# Substitutions in a nanobody against a Janthinobacterium ankyrin repeat protein

The starting design is a nanobody (VHH) modelled against loops and adjoining helix residues of an ankyrin repeat domain-containing protein from Janthinobacterium.

Starting design: QVQLVESGGALVQPGGSLRLSCAASGFTFPIEVARWYRQAPGKEREWVAGMNLVLGLKSYEDSVKGRFTISRDDARNTVYLQMNSLKPEDTAVYYCNVEAGRSYWGQGTQVTVSS

Target: MFALHAAIEQMDIKAARSLLEQGANVNARDPEVGMATALHIAVDIECEDACRRYDSGDADASPVPALTKLLLDFCADPSVPDAGGKTPRDWAVERNHFQAMTLFDSQR

Predicted structure:
């Protein structure tokens, strides 16, 4: 797994920002995760984090798009598909990540 | 009318340099993101470089990192791609893409790197 993808999966915003500032390819497609970009992984882990908070008693938990916004600030292209032809927006729709969908739609 | 016009494409020898320009006119929304894409014959269009014009952040595809630089004119209506150490693999039609309320594309400029 690429270093940027791993930092996103760990929700390590400081490491992810540092890698991007050092020139990590923001749109890299990682073969170990089905050609997913870091933006795909951000959508997924933000949803998983919301699920963990919900399971821990936060009845109002919803995905927070902090990693998604970081990647978009570094010009991540939300139209890059994974191996199945699905974009980060498609993943957000499937998981009801409404704040990520709003961010992607404001880029259109 | 909204227009994006790329220019600067040429035939050059390996190791040479070119600067591509993307001139924007007729926009009613500020341009917030600029990107360069390229498409070689028989291949899918691929992303090359991007710039967040609001924050000044830049990103590059791995094969061009260190050789290509995206930038803009202080007048704010033109985006550039400086291409150094050109290789035959860089041969493609280069497209400018901008986001200004919605996405807009230029018609492309041909870059050919050949002996």
């Amino acid at each position: 797994m690429f270093a940027l993808h791993a930092a996103i999966e760990q929700m390590d915003i400081k490491a992810a920002r540092s890698l991007l500032e050092q020139g990590a390819n923001v749109n890299a497609r990682d073969p170990e995760v089905g050609m997913a970009t870091a933006l795909h992984i951000a959508v997924d882990i933000e949803c998983e984090d919301a699920c963990r908070r919900y399971d821990s008693g936060d009845a109002d938990a919803s995905p927070v798009p902090a990693l998604t916004k970081l990647l978009l600030d570094f010009c991540a292209d939300p139209s890059v598909p994974d191996a199945g032809g699905k974009t980060p927006r498609d993943w957000a729709v499937e998981r009801n990540h409404f704040q990520a969908m709003t961010l992607f739609d404001s880029q259109r | 009318q909204v227009q994006l016009v790329e220019s600067g494409g040429a035939l050059v020898q390996p190791g040479g340099s070119l600067r591509l320009s993307c001139a924007a006119s007729g926009f009613t929304f500020p341009i917030e993101v600029a990107r360069w894409y390229r498409q070689a014959p028989g291949k899918e269009r691929e992303w090359v470089a991007g710039m967040n014009l609001v924050l000044g952040l830049k990103s590059y595809e791995d094969s061009v990192k260190g050789r290509f630089t995206i930038s803009r004119d202080d007048a704010r209506n033109t985006v550039y791609l400086q291409m150094n150490s050109l290789k035959p693999e860089d041969t493609a039609v280069y497209y400018c893409n901008v986001e200004a309320g919605r996405s807009y594309w230029g018609q492309g400029t041909q870059v050919t790197v050949s002996s």

Nothing here is measured: all structures and effects on binding are model predictions. Numbering runs sequentially along each chain, not by an antibody scheme.

The binder's Arg35 (CDR1), Asn52 and Ser59 (CDR2), and Lys65 (framework) hydrogen-bond to the main chain of target Ala76, Asp73, Phe74 and Gly23, respectively. In CDR2, Leu55 and Leu57 cover target Asp73, with Leu57 also reaching Phe74. Framework Tyr37 hydrogen-bonds to target Asp77, while framework Trp47 and Asp62 lie along target Asn25 to Asn27. In CDR3, Glu99 rests against target Gln107.

Each variant is built on and compared with the template, the best design so far.

## Ser59→Thr and Glu99→Asn

With Ser59→Thr in CDR2 and Glu99→Asn in CDR3, predicted binding is essentially unchanged. Thr59 sits against target Val26 and Phe74 but lacks serine's backbone hydrogen bond. The shorter Asn99 only grazes target Ser106 and Gln107. The effects may be small or may offset each other, and the starting design remains the template.

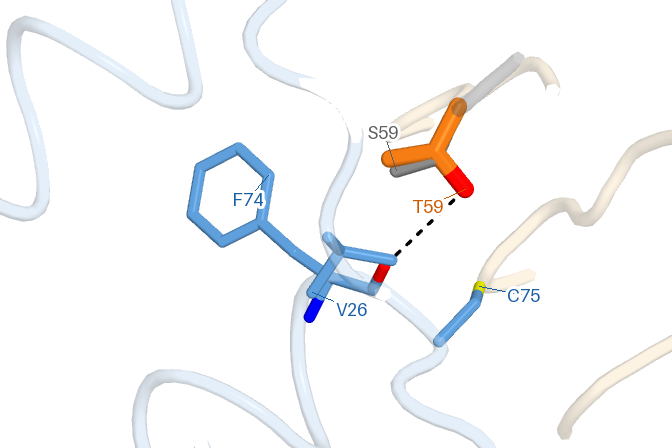
Ser59→Thr, with the old side chain in gray, the new one in orange, and target Val26, Phe74 and Cys75 in blue. Dashes in these pictures mark polar contacts in a single prediction; the text goes by what most predictions agree on, which may be fewer bonds.

## Glu99→His and Arg102→Trp

The CDR3 pair Glu99→His and Arg102→Trp gives a predicted gain. His99 keeps the contact with target Gln107 and adds a hydrogen bond to the backbone of target Ser106. Trp102 lies against target Arg108, which Arg102 only brushed, and binder Ser103 gains a backbone-to-backbone hydrogen bond with that residue.

An aromatic ring plausibly suits a neighbouring arginine better than another positive charge does, although neither substitution is isolated. Both enter the template.

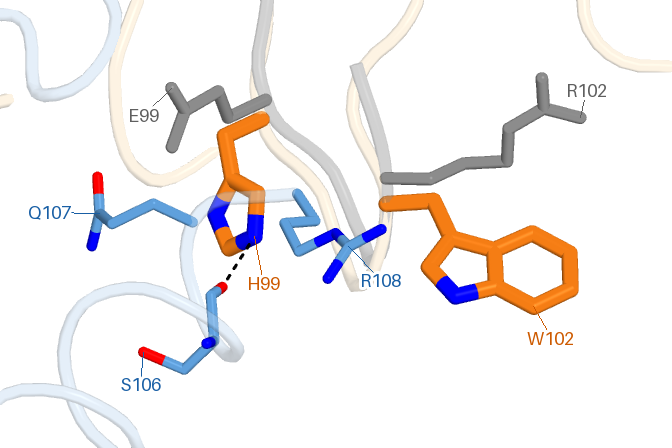
Glu99→His and Arg102→Trp beside target Ser106, Gln107 and Arg108.

## Ala34→Val

Ala34→Val in CDR1 ranks higher. Neither side chain holds a steady contact with the target, but the flanking binder residues gain some: Val33 now meets target Cys75, and Arg35 hydrogen-bonds to its backbone. Binder Ser103 loses its bond to target Arg108. The branched valine may act indirectly by settling this stretch of the binder, and it is carried forward.

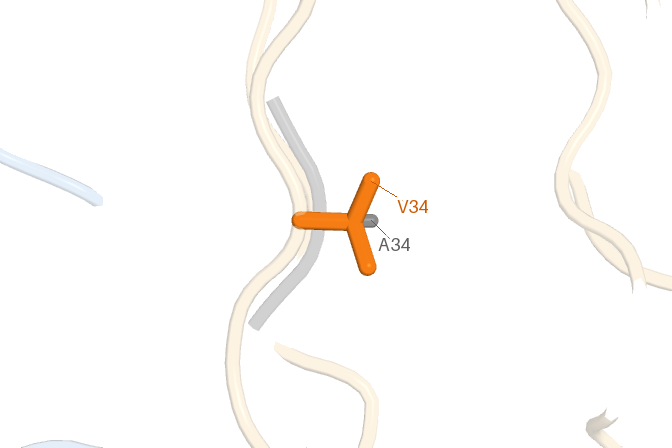
Ala34→Val, with no target residue near enough to be drawn.

## Pro30→Asp, Asn52→Tyr and Ser59→Glu

Combining Pro30→Asp in CDR1 with Asn52→Tyr and Ser59→Glu in CDR2 makes predicted binding much weaker. In the template, Pro30 skims target Arg108, while Asn52 and Ser59 bond to the backbone of target Asp73 and Phe74. The variant cannot be placed reliably. A bulky ring and a carboxylate may fit poorly where small polar groups meet the main chain. The template stays.

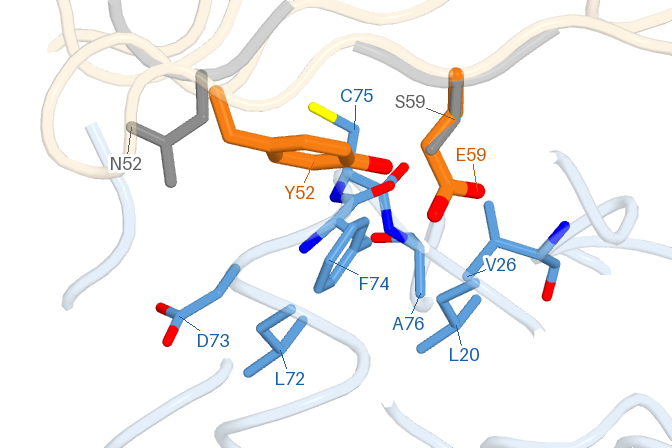
Asn52→Tyr and Ser59→Glu laid onto the template's pose, near target Val26, Asp73 and Phe74.

## Phe29→Asp

With Phe29→Asp in CDR1, predicted binding is reduced. The phenyl ring lies against target Arg108, whereas aspartate finds no lasting contact despite its complementary charge. Binder Val33 also leaves target Cys75. Hydrogen bonds gained from binder His99 and Ser103 to the backbone of target Ser106 and Arg108 apparently do not compensate, so Phe29 is kept.

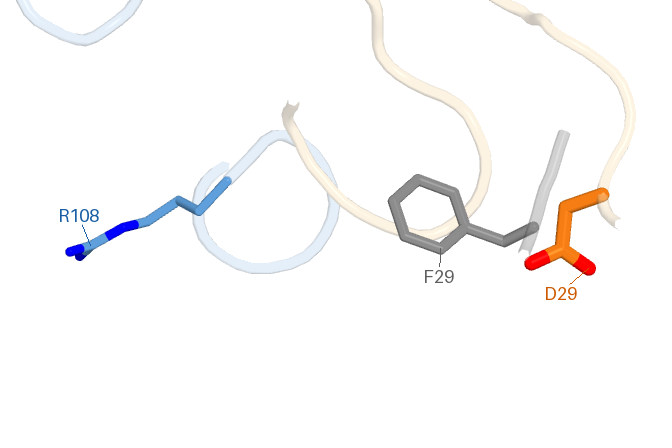
Phe29→Asp next to target Arg108.

## Pro30→Leu, Ile31→Val and Arg35→Pro

Together, the CDR1 substitutions Pro30→Leu, Ile31→Val and Arg35→Pro bring a large predicted loss, and no dependable pose emerges. Pro30 and Ile31 only graze target Arg108 in the template. Arg35, however, hydrogen-bonds to target Gln107 and the backbone of Cys75 and Ala76, and lies against Asp77. Proline cannot donate those bonds and may distort the strand, making it the likeliest cause, though not an isolated one. None is kept.

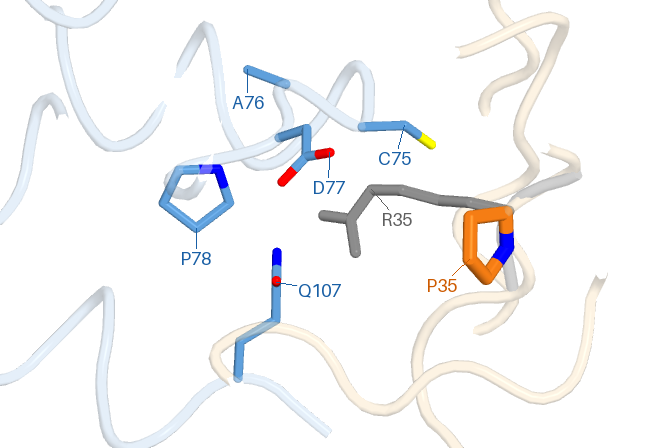
Arg35→Pro overlaid on the template's pose, with target Cys75 to Pro78 and Gln107.

## Ile31→Trp, Gly50→Met and His99→Val

A variant with Ile31→Trp, Gly50→Met and His99→Val, one in each CDR, ranks far lower and is dropped. The original contacts are all light: Ile31 with target Arg108, Gly50 with target Cys75, and His99 with target Phe104, Gln107 and Arg108. Added bulk at 31 or 50 might crowd the interface, but the new pose is too uncertain to tell.

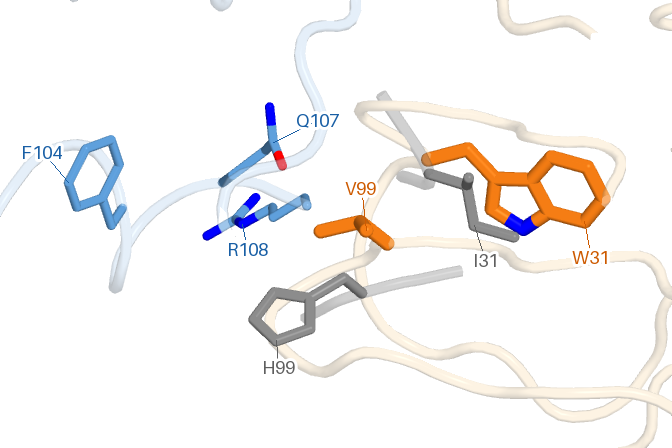
His99→Val and Ile31→Trp laid onto the template's pose, near target Phe104, Gln107 and Arg108.

## Arg35→Ile and Ala100→Ser

After Arg35→Ile in CDR1 and Ala100→Ser in CDR3, predicted binding is greatly reduced, with no trustworthy placement on the target. Isoleucine's side chain cannot reproduce arginine's hydrogen bonds to target Cys75, Ala76 and Gln107. Ala100 has only glancing contacts with target Gln107 and Arg108, so suspicion falls mainly on position 35, though both may contribute. The template is unchanged.

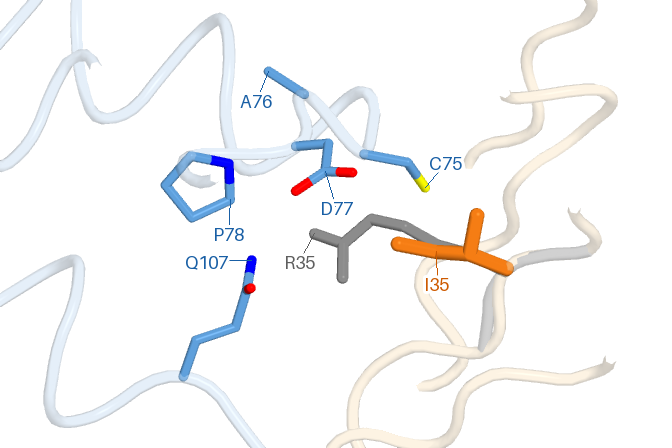
Arg35→Ile superposed on the template's pose, beside target Cys75 to Pro78 and Gln107.

## Phe29→Met, Glu32→Gln and Asn52→Ser

Phe29→Met and Glu32→Gln in CDR1, joined by Asn52→Ser in CDR2, leave predicted binding far weaker. In the template, Phe29 and Glu32 both lie against target Arg108, Glu32 also pairs backbones with it, and Asn52 bonds to the main chain of target Asp73. Serine may be too short for that bond, but without a reliable pose the cause remains open. All three are discarded.

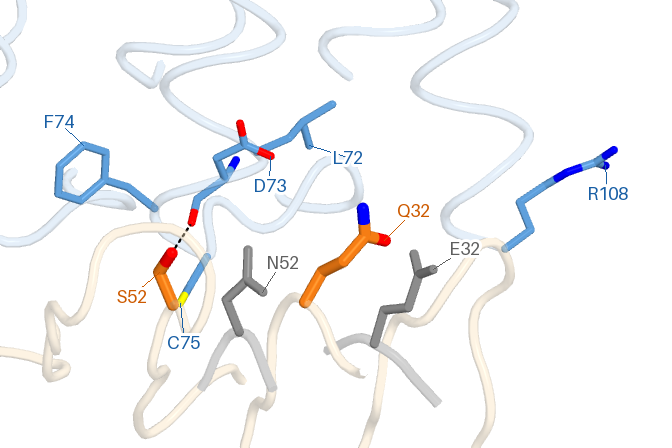
Asn52→Ser and Glu32→Gln, with target Leu72 to Cys75 and Arg108.

## Phe29→Leu

Phe29→Leu in CDR1 ranks far worse. Like aspartate, leucine loses the contact with target Arg108, suggesting that a flat aromatic face matters here more than hydrophobicity alone. Binder Tyr37 gains contact with target Asp77, and binder His99 and Ser103 bond to the target's backbone. The contacts do not explain why leucine fares worse than aspartate. Phe29 stays.

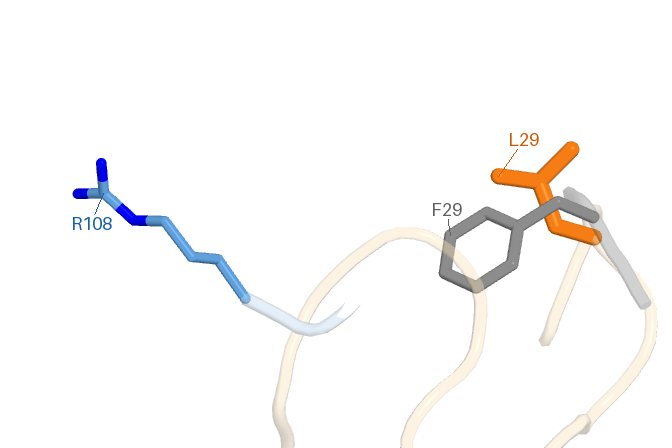
Phe29→Leu beside target Arg108.

## Ala100→Ser

On its own, Ala100→Ser in CDR3 gives a predicted loss. Both side chains merely brush target Gln107 and Arg108, so the contacts do not show why a hydroxyl is disfavoured. The drop is smaller than when Arg35→Ile accompanies it, which supports a separate cost for removing that arginine. Alanine is retained.

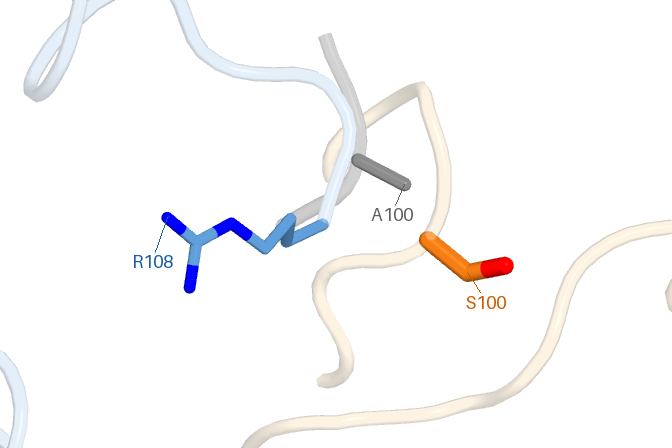
Ala100→Ser near target Arg108, with the template laid onto the variant's pose.

## Glu32→Asp

Glu32→Asp in CDR1 ranks lower. The charge is the same, but the shorter residue loses both the contact with target Arg108 and the backbone hydrogen bond to it, and binder Val33 parts from target Cys75. Binder Tyr37, His99 and Ser103 gain the same contacts as with Phe29→Leu. Since a main-chain bond is lost, the loop itself may have shifted. The template keeps Glu32.

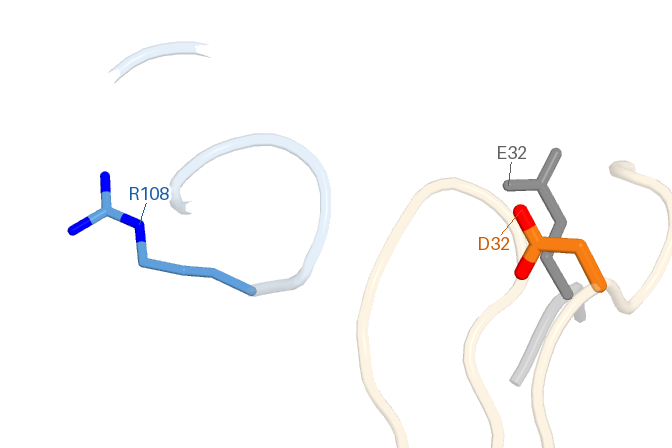
Glu32→Asp shown with target Arg108.

## Arg35→Leu

With Arg35→Leu alone in CDR1, predicted binding is much weaker and the binder has no well-defined placement. Leucine's side chain has no donors for target Cys75, Ala76 or Gln107, and no positive charge to set beside target Asp77. This isolates position 35: replacing the arginine is enough for a large predicted loss, consistent with the proline and isoleucine variants. Arg35 remains.

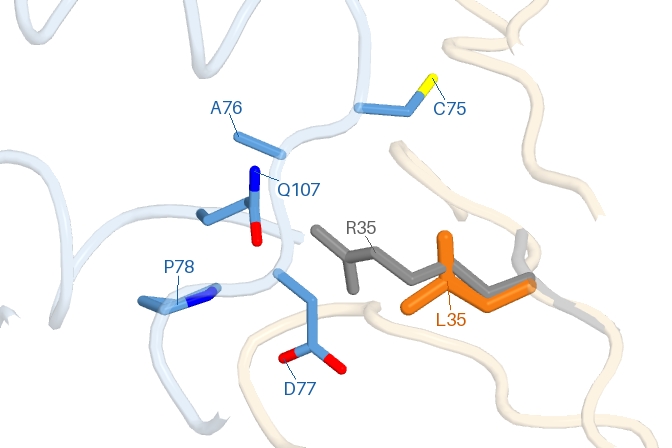
Arg35→Leu laid onto the template's pose, among target Cys75 to Pro78 and Gln107.

## Gly101→Ala

Gly101→Ala in CDR3 ranks worse. Glycine skims target Asp105 and Gln107, while alanine holds no steady contact. Again binder Val33 leaves target Cys75 as binder Tyr37, His99 and Ser103 gain contacts, so those recurring gains are a poor guide to ranking. The loop may need a backbone shape that glycine adopts more easily, and the substitution is set aside.

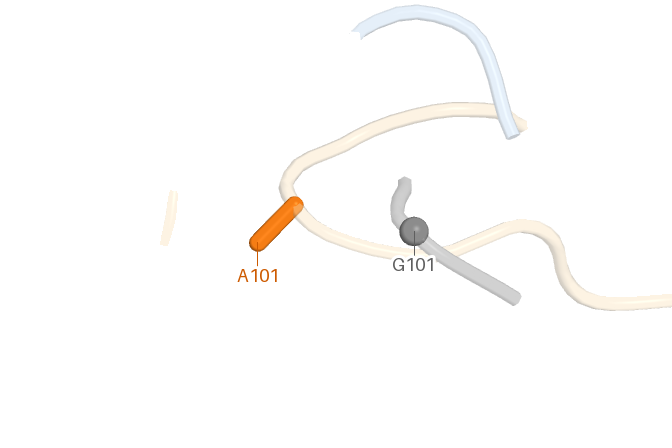
Gly101→Ala, with the template laid onto the variant's pose and no target residue close enough to draw.

## Pro30→Glu, Val54→Asp and Ser103→Gly

With Pro30→Glu in CDR1, Val54→Asp in CDR2 and Ser103→Gly in CDR3, predicted binding is improved. Of the old residues only Pro30 grazes the target, at Arg108, and none of the new ones makes a lasting contact. The gains lie elsewhere: binder Tyr37 settles against target Asp77, and binder Ala100 against target Pro78 and Gln107. A flexible Gly103 might let CDR3 seat differently, but no single substitution can be credited. All three enter the template.

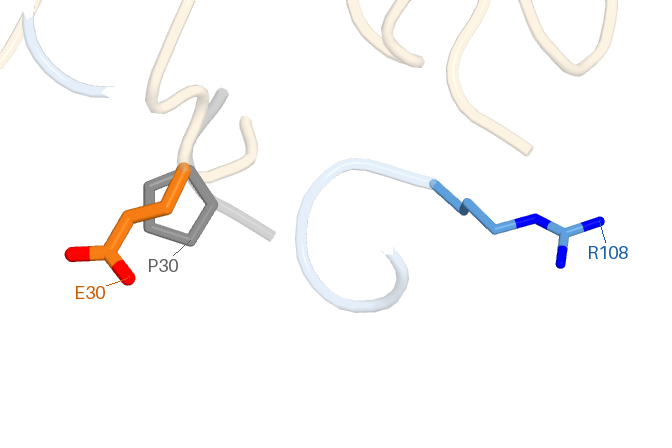
Pro30→Glu shown with target Arg108.

## Asn52→Arg and Ser59→Phe

The CDR2 pair Asn52→Arg and Ser59→Phe produces a large predicted loss. The original side chains bond to the backbone of target Asp73 and Phe74, with Ser59 also touching target Val26; the variant has no convincing pose. As with tyrosine and glutamate, larger residues probably lack room this close to the target's main chain. Neither is adopted.

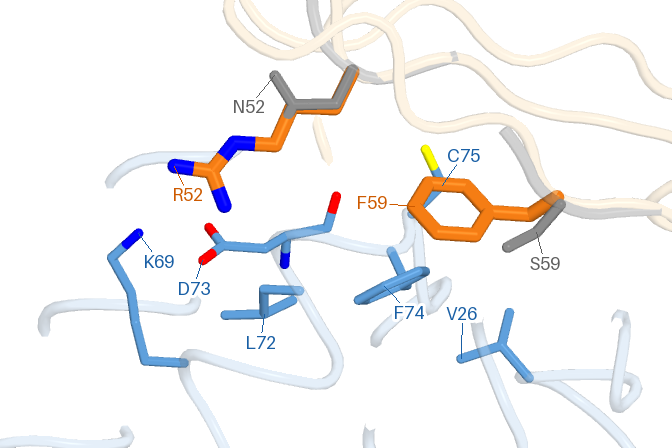
Ser59→Phe and Asn52→Arg overlaid on the template's pose, near target Val26 and Leu72 to Cys75.

## Met51→Glu

Met51→Glu in CDR2 ranks far lower. Either side chain makes only faint contact with target Cys75, yet three other contacts disappear: binder Val33 with target Cys75, binder Arg35 with target Asp77, and binder Ala100 with target Pro78. Methionine may support the binder's own packing, which a charged group could disturb. Met51 is kept.

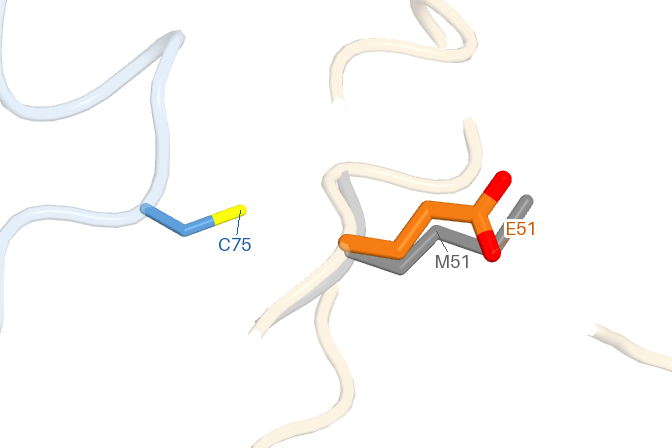
Met51→Glu next to target Cys75.

## Ala100→Lys, Gly101→Ser and Trp102→Glu

After Ala100→Lys, Gly101→Ser and Trp102→Glu in CDR3, predicted binding is weaker. In the template, Ala100 meets target Pro78 and Gln107 and bonds through its backbone to target Ser79, which Gly101 brushes. Trp102 covers target Pro78, Ser79 and Arg108. None of the replacements holds a steady contact. Binder Asp62 also loses its hydrogen bond to target Asn25, although binder Lys65 gains contact with target Gly23. Charged side chains may suit the surface around target Pro78 poorly, and the template stands.

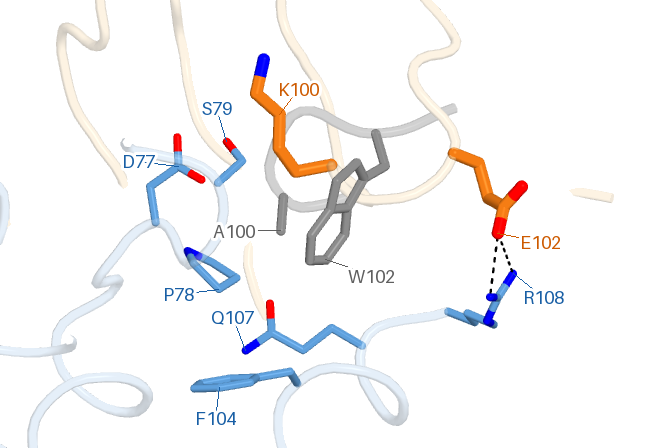
Ala100→Lys and Trp102→Glu, with target Asp77 to Ser79, Phe104, Gln107 and Arg108.

## The resulting design

The best design carries Pro30→Glu, Ala34→Val, Val54→Asp, Glu99→His, Arg102→Trp and Ser103→Gly. It ranks far higher than the start, and its interface is predicted with confidence.

Final design: QVQLVESGGALVQPGGSLRLSCAASGFTFEIEVVRWYRQAPGKEREWVAGMNLDLGLKSYEDSVKGRFTISRDDARNTVYLQMNSLKPEDTAVYYCNVHAGWGYWGQGTQVTVSS

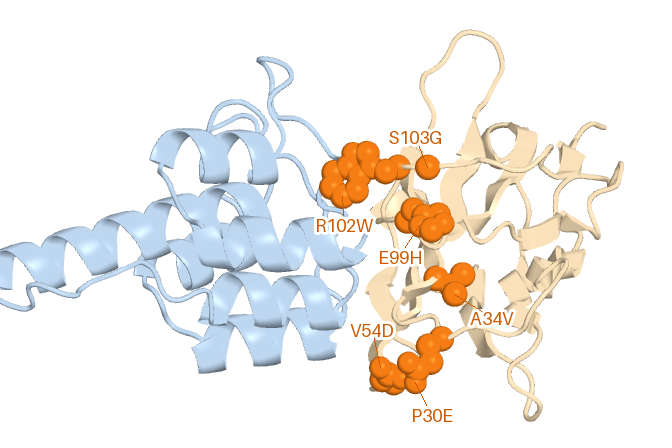
The final complex, with the target in pale blue, the binder in pale orange, and side chains that differ from the start as orange spheres.

## What this target wants from a binder

The predictions favour a binder that hydrogen-bonds to the target's backbone from Asp73 to Ala76. Binder Arg35 is the clearest requirement, with its long reach and several donors. Small polar side chains appear to suit binder positions 52 and 59, although neither is varied alone. Around them, binder Leu55 and Leu57 cover target Asp73, and framework Tyr37, Trp47, Asp62 and Lys65 engage target Asp77 and the Gly23 to Asn27 loop.

In CDR3, the models prefer small Ala100 and Gly101 followed by aromatic Trp102, facing target Pro78, Ser79, Gln107 and Arg108; binder His99 also ends up against Arg108. Binder residues with little final contact matter too, probably through loop shape or internal packing: Phe29, Val34 and Met51. Binder Glu32 outranks aspartate, though it finishes near the like charge of target Asp73.

The predictions argue against nonpolar replacements for binder Arg35, bulk at 52 and 59 together, a carboxylate at 51, removing the ring at 29, and charged residues across 100 and 102.